# Designing a minibinder for a microvirus nonstructural protein

The target is the nonstructural protein of Blackfly microvirus SF02.

Target sequence: MKLLMCAVYDSKVSAYSPPIFFRTRGEAVRSFTDACGEEGSHLAKHGSDFRLWLLGHFDDNSGIVVAVSPLEPIIGADEVGPSMGEGDTPSVSLPQFSKRKA

Starting binder: MSRYSDAEEARLRRMMALFLFMLRRLQREARRSSGEDARELRRVIRLNARQFARFYRENFRRRD

Backbone model:
């Protein structure tokens, strides 16, 4: 099964979490959004320090990793605001050069 | 714990908490799913759980 290999980046310590794997970007976005906005109010308030990145792809049958370079942003915690639309179009996490702020 | 300052350790624990919450979300989705979707999710959950356990061991059991 080919999986997205992701990691959470903490900007305050300039470090990535261990890799976490998802089947789709939607699964990754949803899991990160819920984690940032729900559990532990302290983590929710510091969510702007965290961003989910795509590191590459992992096939769990073959063990082959294909890295993405440069790394691709998936979504920042500051983009998962409570619906008021900080990052009015968080669904626009296309894998292209969607580096523009909207 | 000479490898991390108090602030760095607190941030590491928050990062680990986020990882754990993401994993728990996948577990919840697997319980709501059935058939092949649930089996795929459990496979992904197992992979992620191994990563978390390794990360936890490296950061807690190596406290010299």
């Amino acid at each position: 099964m080919k999986l997205l290999m992701c990691a959470v980046y903490d900007s305050k310590v300039s470090a990535y979490s261990p890799p976490i794997f998802f089947r789709t970007r939607g699964e990754a976005v949803r899991s990160f959004t819920d984690a940032c906005g729900e559990e532990g109010s302290h983590l929710a308030k510091h969510g702007s320090d965290f961003r989910l990145w795509l590191l590459g792809h992992f096939d769990d049958n073959s063990g082959i990793v294909v890295a993405v370079s440069p790394l691709e942003p998936i979504i920042g915690a500051d983009e998962v605001g409570p619906s008021m639309g900080e990052g009015d179009t968080p669904s626009v996490s296309l894998p292209q050069f969607s580096k523009r702020k909207a | 714990m000479s490898r991390y300052s108090d602030a760095e350790e607190a941030r590491l624990r928050r990062m680990m908490a986020l990882f754990l919450f993401m994993l728990r979300r996948l577990q919840r989705e697997a319980r709501r799913s059935s058939g092949e979707d649930a089996r795929e999710l459990r496979r992904v959950i197992r992979l992620n759980a191994r990563q978390f356990a390794r990360f936890y061991r490296e950061n807690f059991r190596r406290r010299d």

Every structure and outcome here is a computed prediction, with no binding measurements behind it.

## The contact faces of the binder's helices

After Arg14→Asn/Asp37→Glu, does predicted binding go down? No, it stays about level, so the starting design remains the reference, the best so far, on which each new design is built. Binder Arg14 lies against target His42 and Leu43, whereas the shorter Asn only grazes that area. Glu37 keeps the negative charge and the salt bridge to target Arg23.

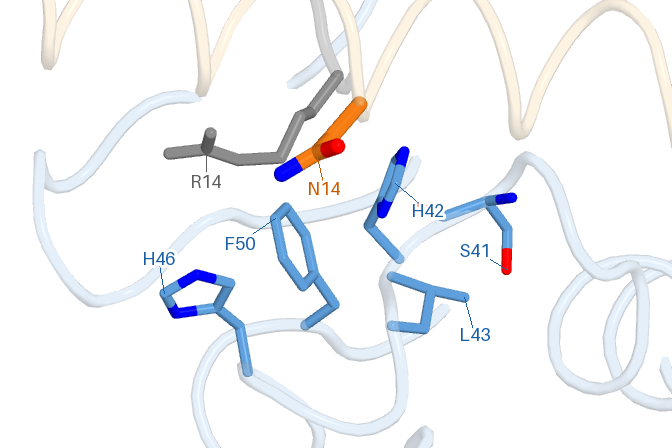
Arg14→Asn, with the old side chain gray, the new one orange, and target residues including His42 and Leu43 blue. Dashes in these pictures mark polar contacts in a single prediction; the text follows the consensus of the predictions, so the two can differ.

Should we worry that Met15→Gln/Leu41→Trp/Arg43→Tyr might wreck binding? Yes, binding is predicted to worsen greatly. In the reference, Met15 touches target Tyr16 and Ser17, Leu41 rests on target Arg23, and Arg43 pairs with target Asp60. The mutant cannot be placed reliably, so added polarity, crowding and a lost charge are only possible causes.

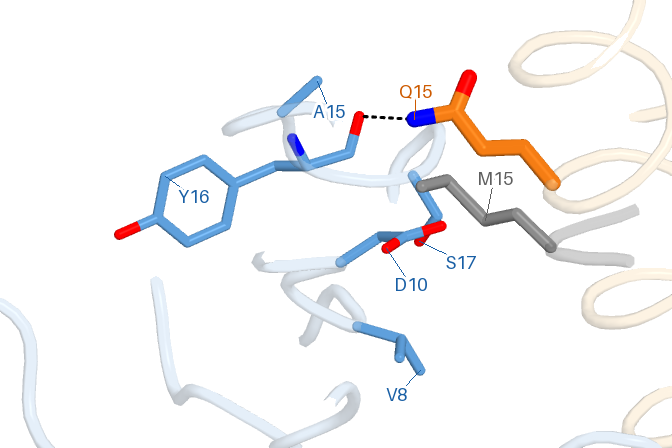
Met15→Gln near target Tyr16 and Ser17.

If Arg11→Tyr/Arg14→Lys/Met22→Leu were made, would the binder lose grip? Yes, its modelled grip loosens. Tyr11 hydrogen-bonds to the backbone of target Tyr16, and Lys14 pairs with target Asp10. However, Leu22 loses methionine's contacts with target Phe22 and Phe32, suggesting that a longer, flexible chain reaches these rings better.

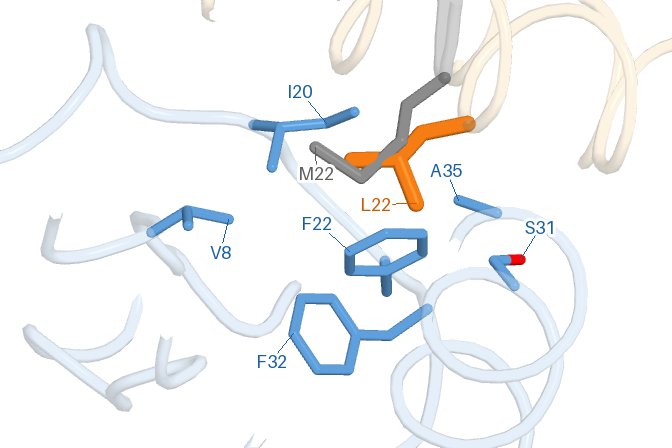
Met22→Leu among target Ile20, Phe22, Ser31 and Phe32.

Does Met15→Ala/Gln51→Tyr gain or lose affinity against the reference? It loses predicted affinity. Ala15 still touches target Ser17 but no longer reaches Tyr16. Tyr51 settles against target Pro19, and binder Arg28 gains a salt bridge to target Glu38, perhaps too little to repay the missing nonpolar bulk.

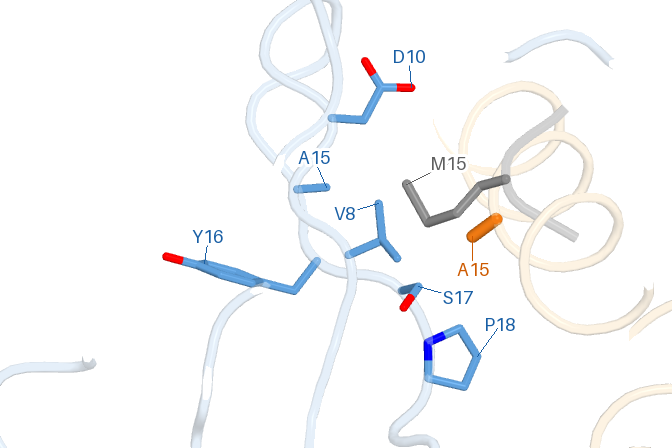
Met15→Ala near target Val8, Tyr16 and Ser17.

What is Arg14→Gln/Leu47→Gln/Phe55→Pro likely to do to binding? It is predicted to diminish it. Gln14 only brushes target His42 and Leu43, while Gln47 puts a polar group where leucine meets target Phe21 and Phe58. Pro55 gives up phenylalanine's contact with target Pro18 and, lacking a backbone NH, may also disturb helix 2.

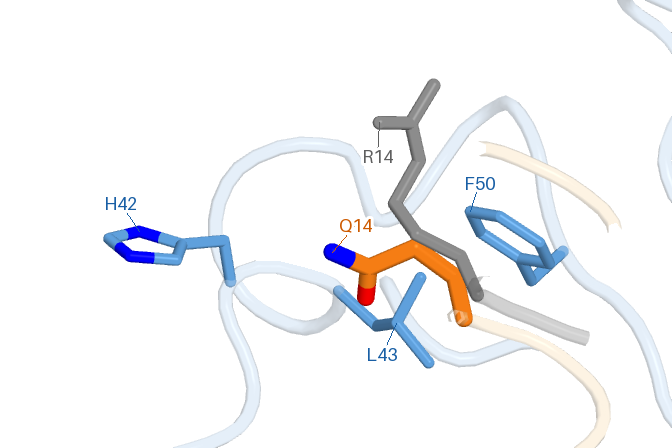
Arg14→Gln beside target His42, Leu43 and Phe50.

## The target's Phe21 strand and the helix that follows

Hypothetically, would Met22→Ile/Leu47→Ile/Asn48→Phe make binding worse or better? Far worse, by prediction. No dependable complex emerges, leaving only the old contacts to reason from. Binder Asn48 hydrogen-bonds to the backbone of target Phe21, which a phenyl ring cannot do. The isoleucines also reshape side chains that meet the target's aromatic rings.

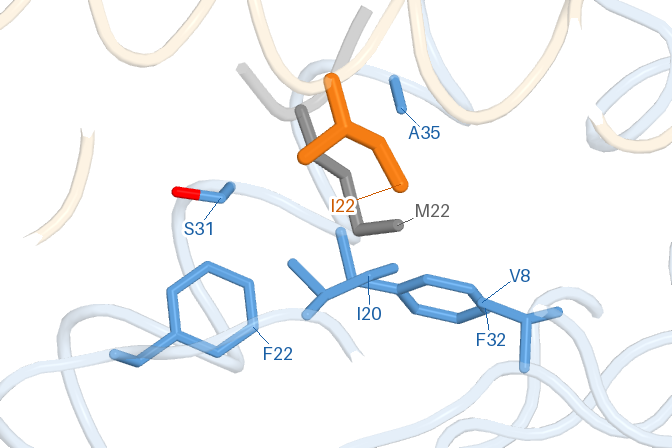
Met22→Ile near target Ile20, Phe22 and Phe32.

After Arg11→Lys/Asn48→Met/Gln51→Leu, does binding go down? Yes, predicted binding falls sharply, and the binder's placement is again uncertain. In the reference, Arg11 lies on target Lys12 and Val13, and Gln51 makes only glancing contact. Losing Asn48's hydrogen bond is once more a plausible cause, though it is not tested alone.

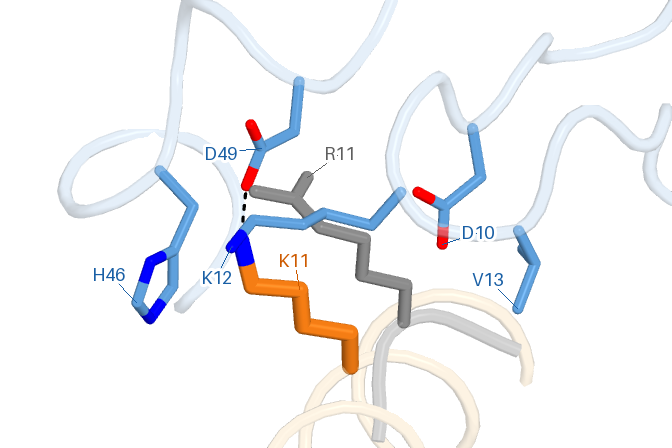
Arg11→Lys near target Asp10, Lys12, Val13 and Asp49.

Is there reason to fear that Arg25→Tyr/Phe52→Tyr will spoil binding? No, it is predicted to enhance it, and both mutations enter the reference. Position 25 trades a salt bridge with target Asp34 for ring packing against target Arg30 and Ser31. Binder Met22 gains a backbone hydrogen bond with that serine. Target Glu27 loses contact with binder Leu26, but also no longer sits near the like-charged binder Glu29. Residue 52 has no lasting target contact in either form, so a better fit around Tyr25 is a reasonable inference, although the mutations are not separated.

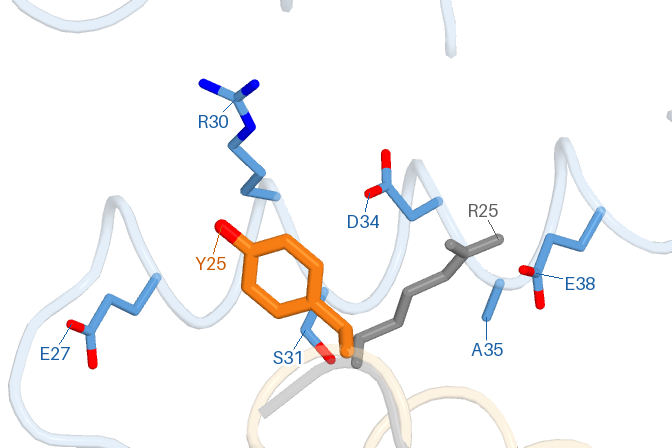
Arg25→Tyr beside target Arg30, Ser31 and Asp34.

Would the Arg28→Pro/Val44→Thr design lose grip on the target? Yes, its computed grip loosens greatly. Val44 nestles against target Leu3 and Arg23, which the similarly sized but polar Thr only skims. Arg28 has little contact to lose, so any harm from proline may come through distorting helix 1.

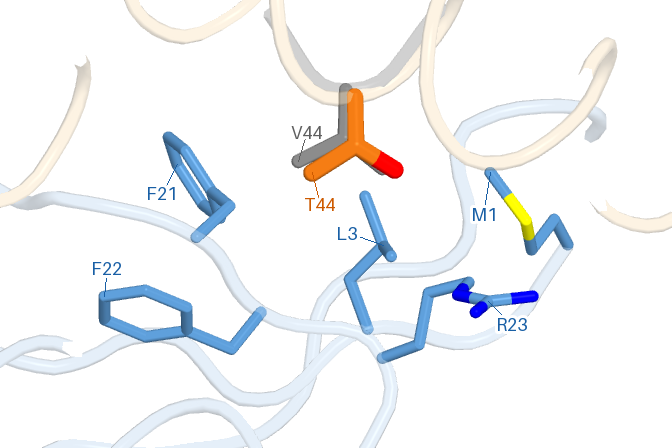
Val44→Thr near target Leu3, Phe21 and Arg23.

Does Met15→Ala/Gln51→Tyr gain or lose affinity when repeated on the new reference? It again loses predicted affinity. As before, Ala15 falls short of target Tyr16 while Tyr51 leans on target Pro19, so the tyrosines at binder positions 25 and 52 do not rescue this exchange.

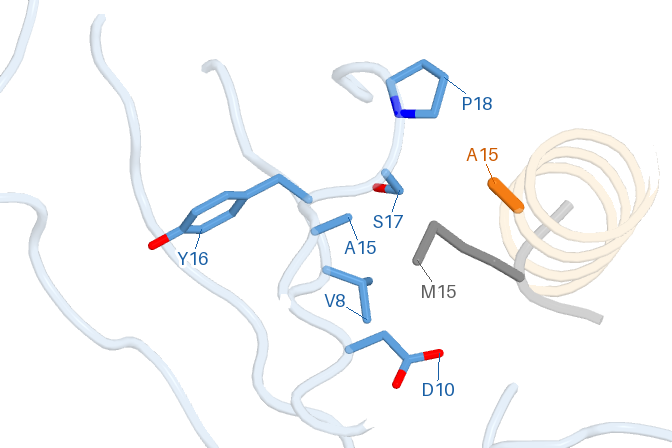
Met15→Ala beside target Tyr16, Ser17 and Pro18.

## Helix 1 between target Pro18 and Asp34

What should Phe19→Met/Tyr25→Thr/Leu47→Trp do to binding? The prediction is a large drop. Met19 keeps contact with target Pro18 and Ile20, as Trp47 does with target Phe21 and Phe58. Thr25 loses the ring's packing against target Arg30 but hydrogen-bonds to target Asp34. These modest changes do not explain the size of the loss.

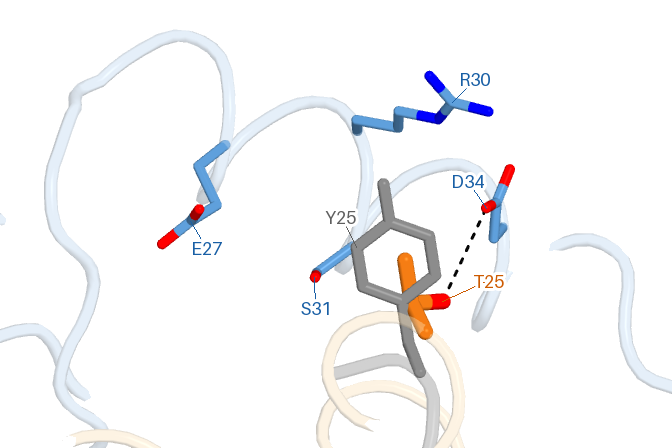
Tyr25→Thr near target Arg30, Ser31 and Asp34.

Would Phe19→Tyr/Asn48→Ser make this a worse binder or a better one? Neither, as predicted binding is about the same, and the reference stays. Tyr19 retains its packing and adds a hydrogen bond to the backbone of target Pro19. Ser48 preserves the bond to the backbone of target Phe21, suggesting that another small polar residue can fill asparagine's role.

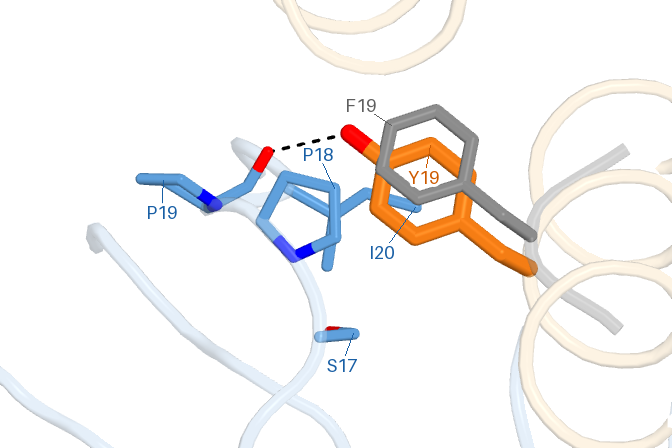
Phe19→Tyr beside target Pro18, Pro19 and Ile20.

With Met22→Tyr/Tyr25→Trp/Leu41→Thr, does binding go down? Yes, it is predicted to fall. Trp25 hydrogen-bonds to target Asp34, and Thr41 swaps packing against target Arg23 for a hydrogen bond. Tyr22 loses target Val8 and Phe32, along with the backbone bond to target Ser31. The new polar contacts may not offset the lost nonpolar ones.

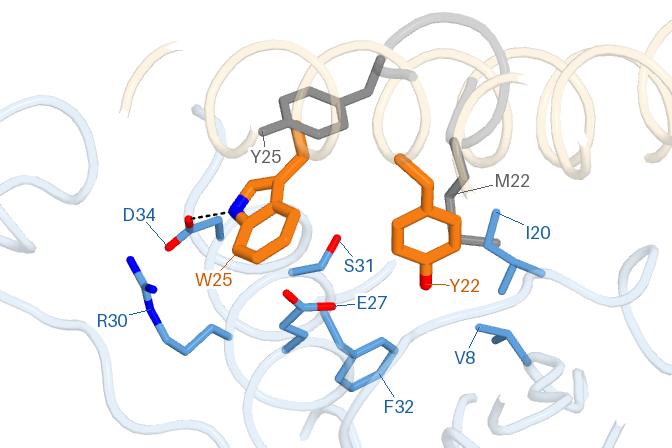
Met22→Tyr/Tyr25→Trp among target Ile20, Arg30, Ser31, Phe32 and Asp34.

## Helix 1 and the surrounding target loops

Should Arg11→Lys/Phe19→Leu/Arg43→Lys worry us? Yes, binding is expected to worsen. Lys11 still touches target Val13, but Leu19 no longer reaches target Ile20, and Lys43 loses arginine's salt bridge to target Asp60. Keeping charge or hydrophobicity need not preserve a contact when reach and shape change.

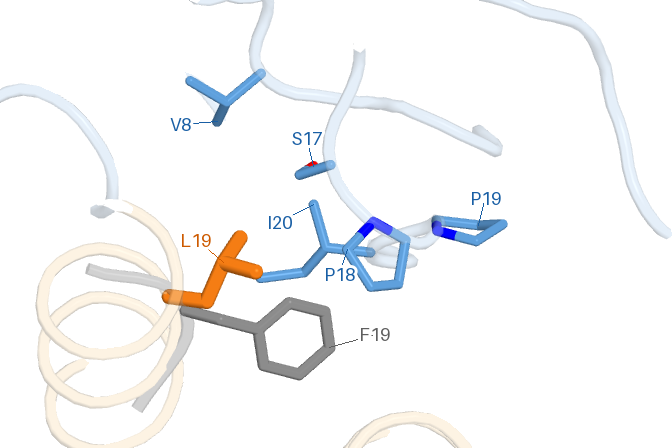
Phe19→Leu near target Ser17, Pro18 and Ile20.

If Arg11→Tyr/Phe21→His/Gln51→Tyr were made, would the grip loosen? Yes, it is predicted to. Tyr11 adds contact with target Asp10, His21 hydrogen-bonds to target Glu38, and Tyr51 covers target Pro18 and Pro19. Meanwhile, binder Phe19, Met22 and Asn48 lose target Pro18, Val8 and Ile20, respectively, so gains at the edges may come at the center's expense.

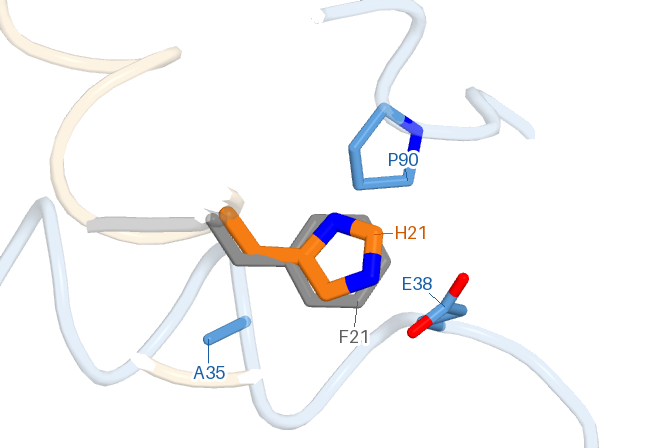
Phe21→His near target Ala35 and Glu38, with the old binder overlaid on the new pose.

Does Arg14→Ile/Met15→Ile/Phe19→Met gain or lose affinity? It gains predicted affinity and becomes the reference. Where Arg14 has no stable contact, Ile14 reaches target Phe50. Ile15 exchanges target Tyr16 for Val8 and Phe50, while Met19 holds on to target Pro18 and Ile20. Binder Arg11 also meets Phe50, and binder Gln51 bonds to the backbone of target Pro19. Better coverage of the nonpolar patch plausibly helps, but the credit belongs to the set.

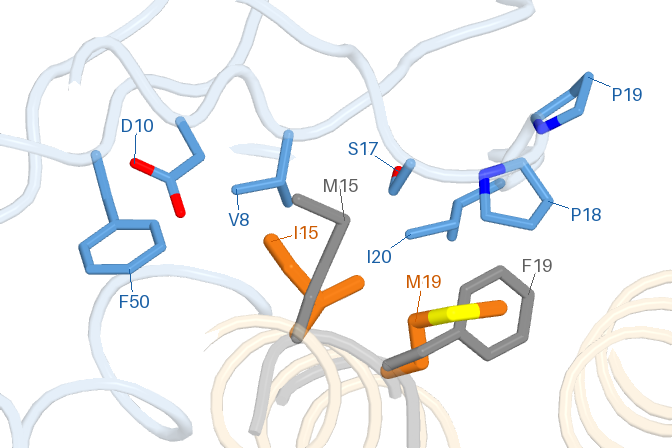
Met15→Ile/Phe19→Met among target Val8, Pro18, Ile20 and Phe50.

What is Glu9→Leu/Met19→Gln/Phe21→Ala likely to do to binding? Little is predicted to change, so the reference stands. Residue 9 makes no steady contact either way, and Gln19 hydrogen-bonds to target Ser17 and the Pro18 backbone. Ala21 keeps target Ala35 but loses Glu38, Gly40 and Ser41, while binder Arg24 pairs with that glutamate. Polar gains may balance the lost packing.

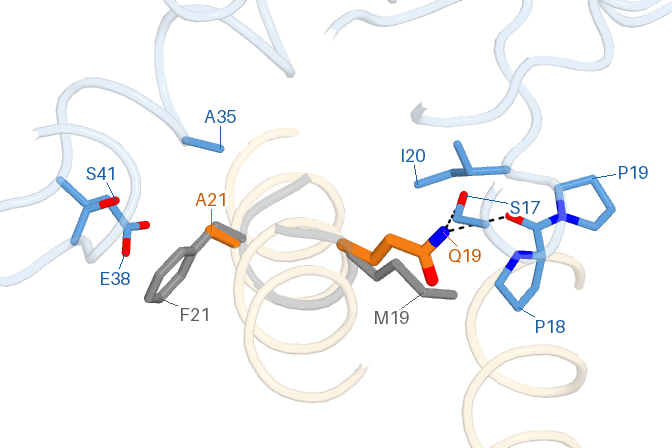
Met19→Gln/Phe21→Ala near target Ser17, Pro18, Ala35 and Glu38.

Hypothetically, would Ile15→Thr/Phe21→Ile/Asn48→Val make binding worse or better? Much worse, as modelled. Thr15 loses target Val8 and Phe50, and Ile21 loses target Gly40 and Ser41. Val48 still touches target Phe21 but cannot hydrogen-bond to its backbone, and binder Gln51's bond to target Pro19 disappears too. Losses on both helices probably contribute.

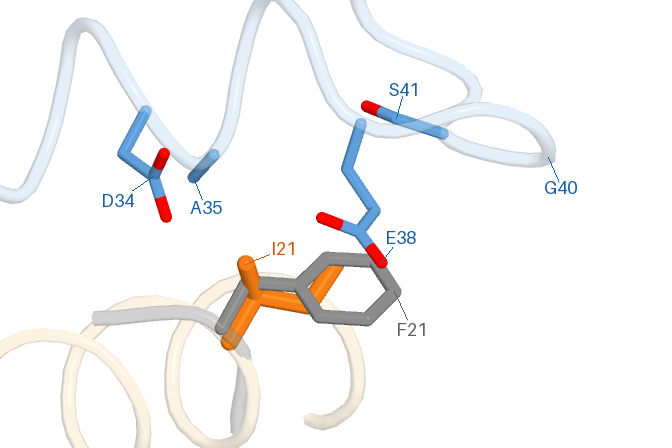
Phe21→Ile beside target Ala35, Glu38, Gly40 and Ser41.

## The whole interface

The best design carries Arg14→Ile/Met15→Ile/Phe19→Met/Arg25→Tyr/Phe52→Tyr. It is predicted to bind far better than the start, and its modelled interface is confident.

Final sequence: MSRYSDAEEARLRIIMALMLFMLRYLQREARRSSGEDARELRRVIRLNARQYARFYRENFRRRD

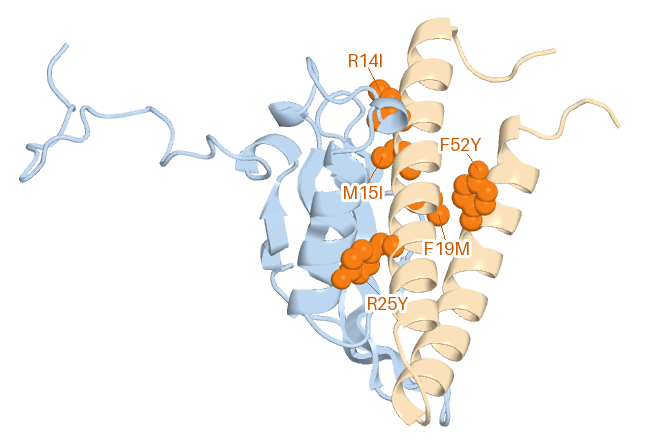
The final complex, with the target pale blue, the binder pale orange, and side chains that differ from the start as orange spheres.

Because the mutations come in groups, preferences at single positions are inferences. On helix 1, the predictions favor nonpolar coverage: Ile14 and Ile15 against target Phe50, flexible Met22 against target Ile20 and Phe32, and the Tyr25 ring along target Arg30 and Ser31. Binder Leu18, never varied, sits within this face. Positions 19 and 21 appear more flexible, accepting glutamine and alanine together.

On helix 2, they favor a small hydrogen-bonding residue at 48, Asn or Ser, facing the backbone of target Phe21. Nonpolar Val44 and Leu47 lie nearby, with acidic residues at 37 and 40 for target Arg23, and Arg43 for target Asp60. They argue against small or polar residues at 15, replacing Met22, nonpolar residues at 48, and proline in either helix.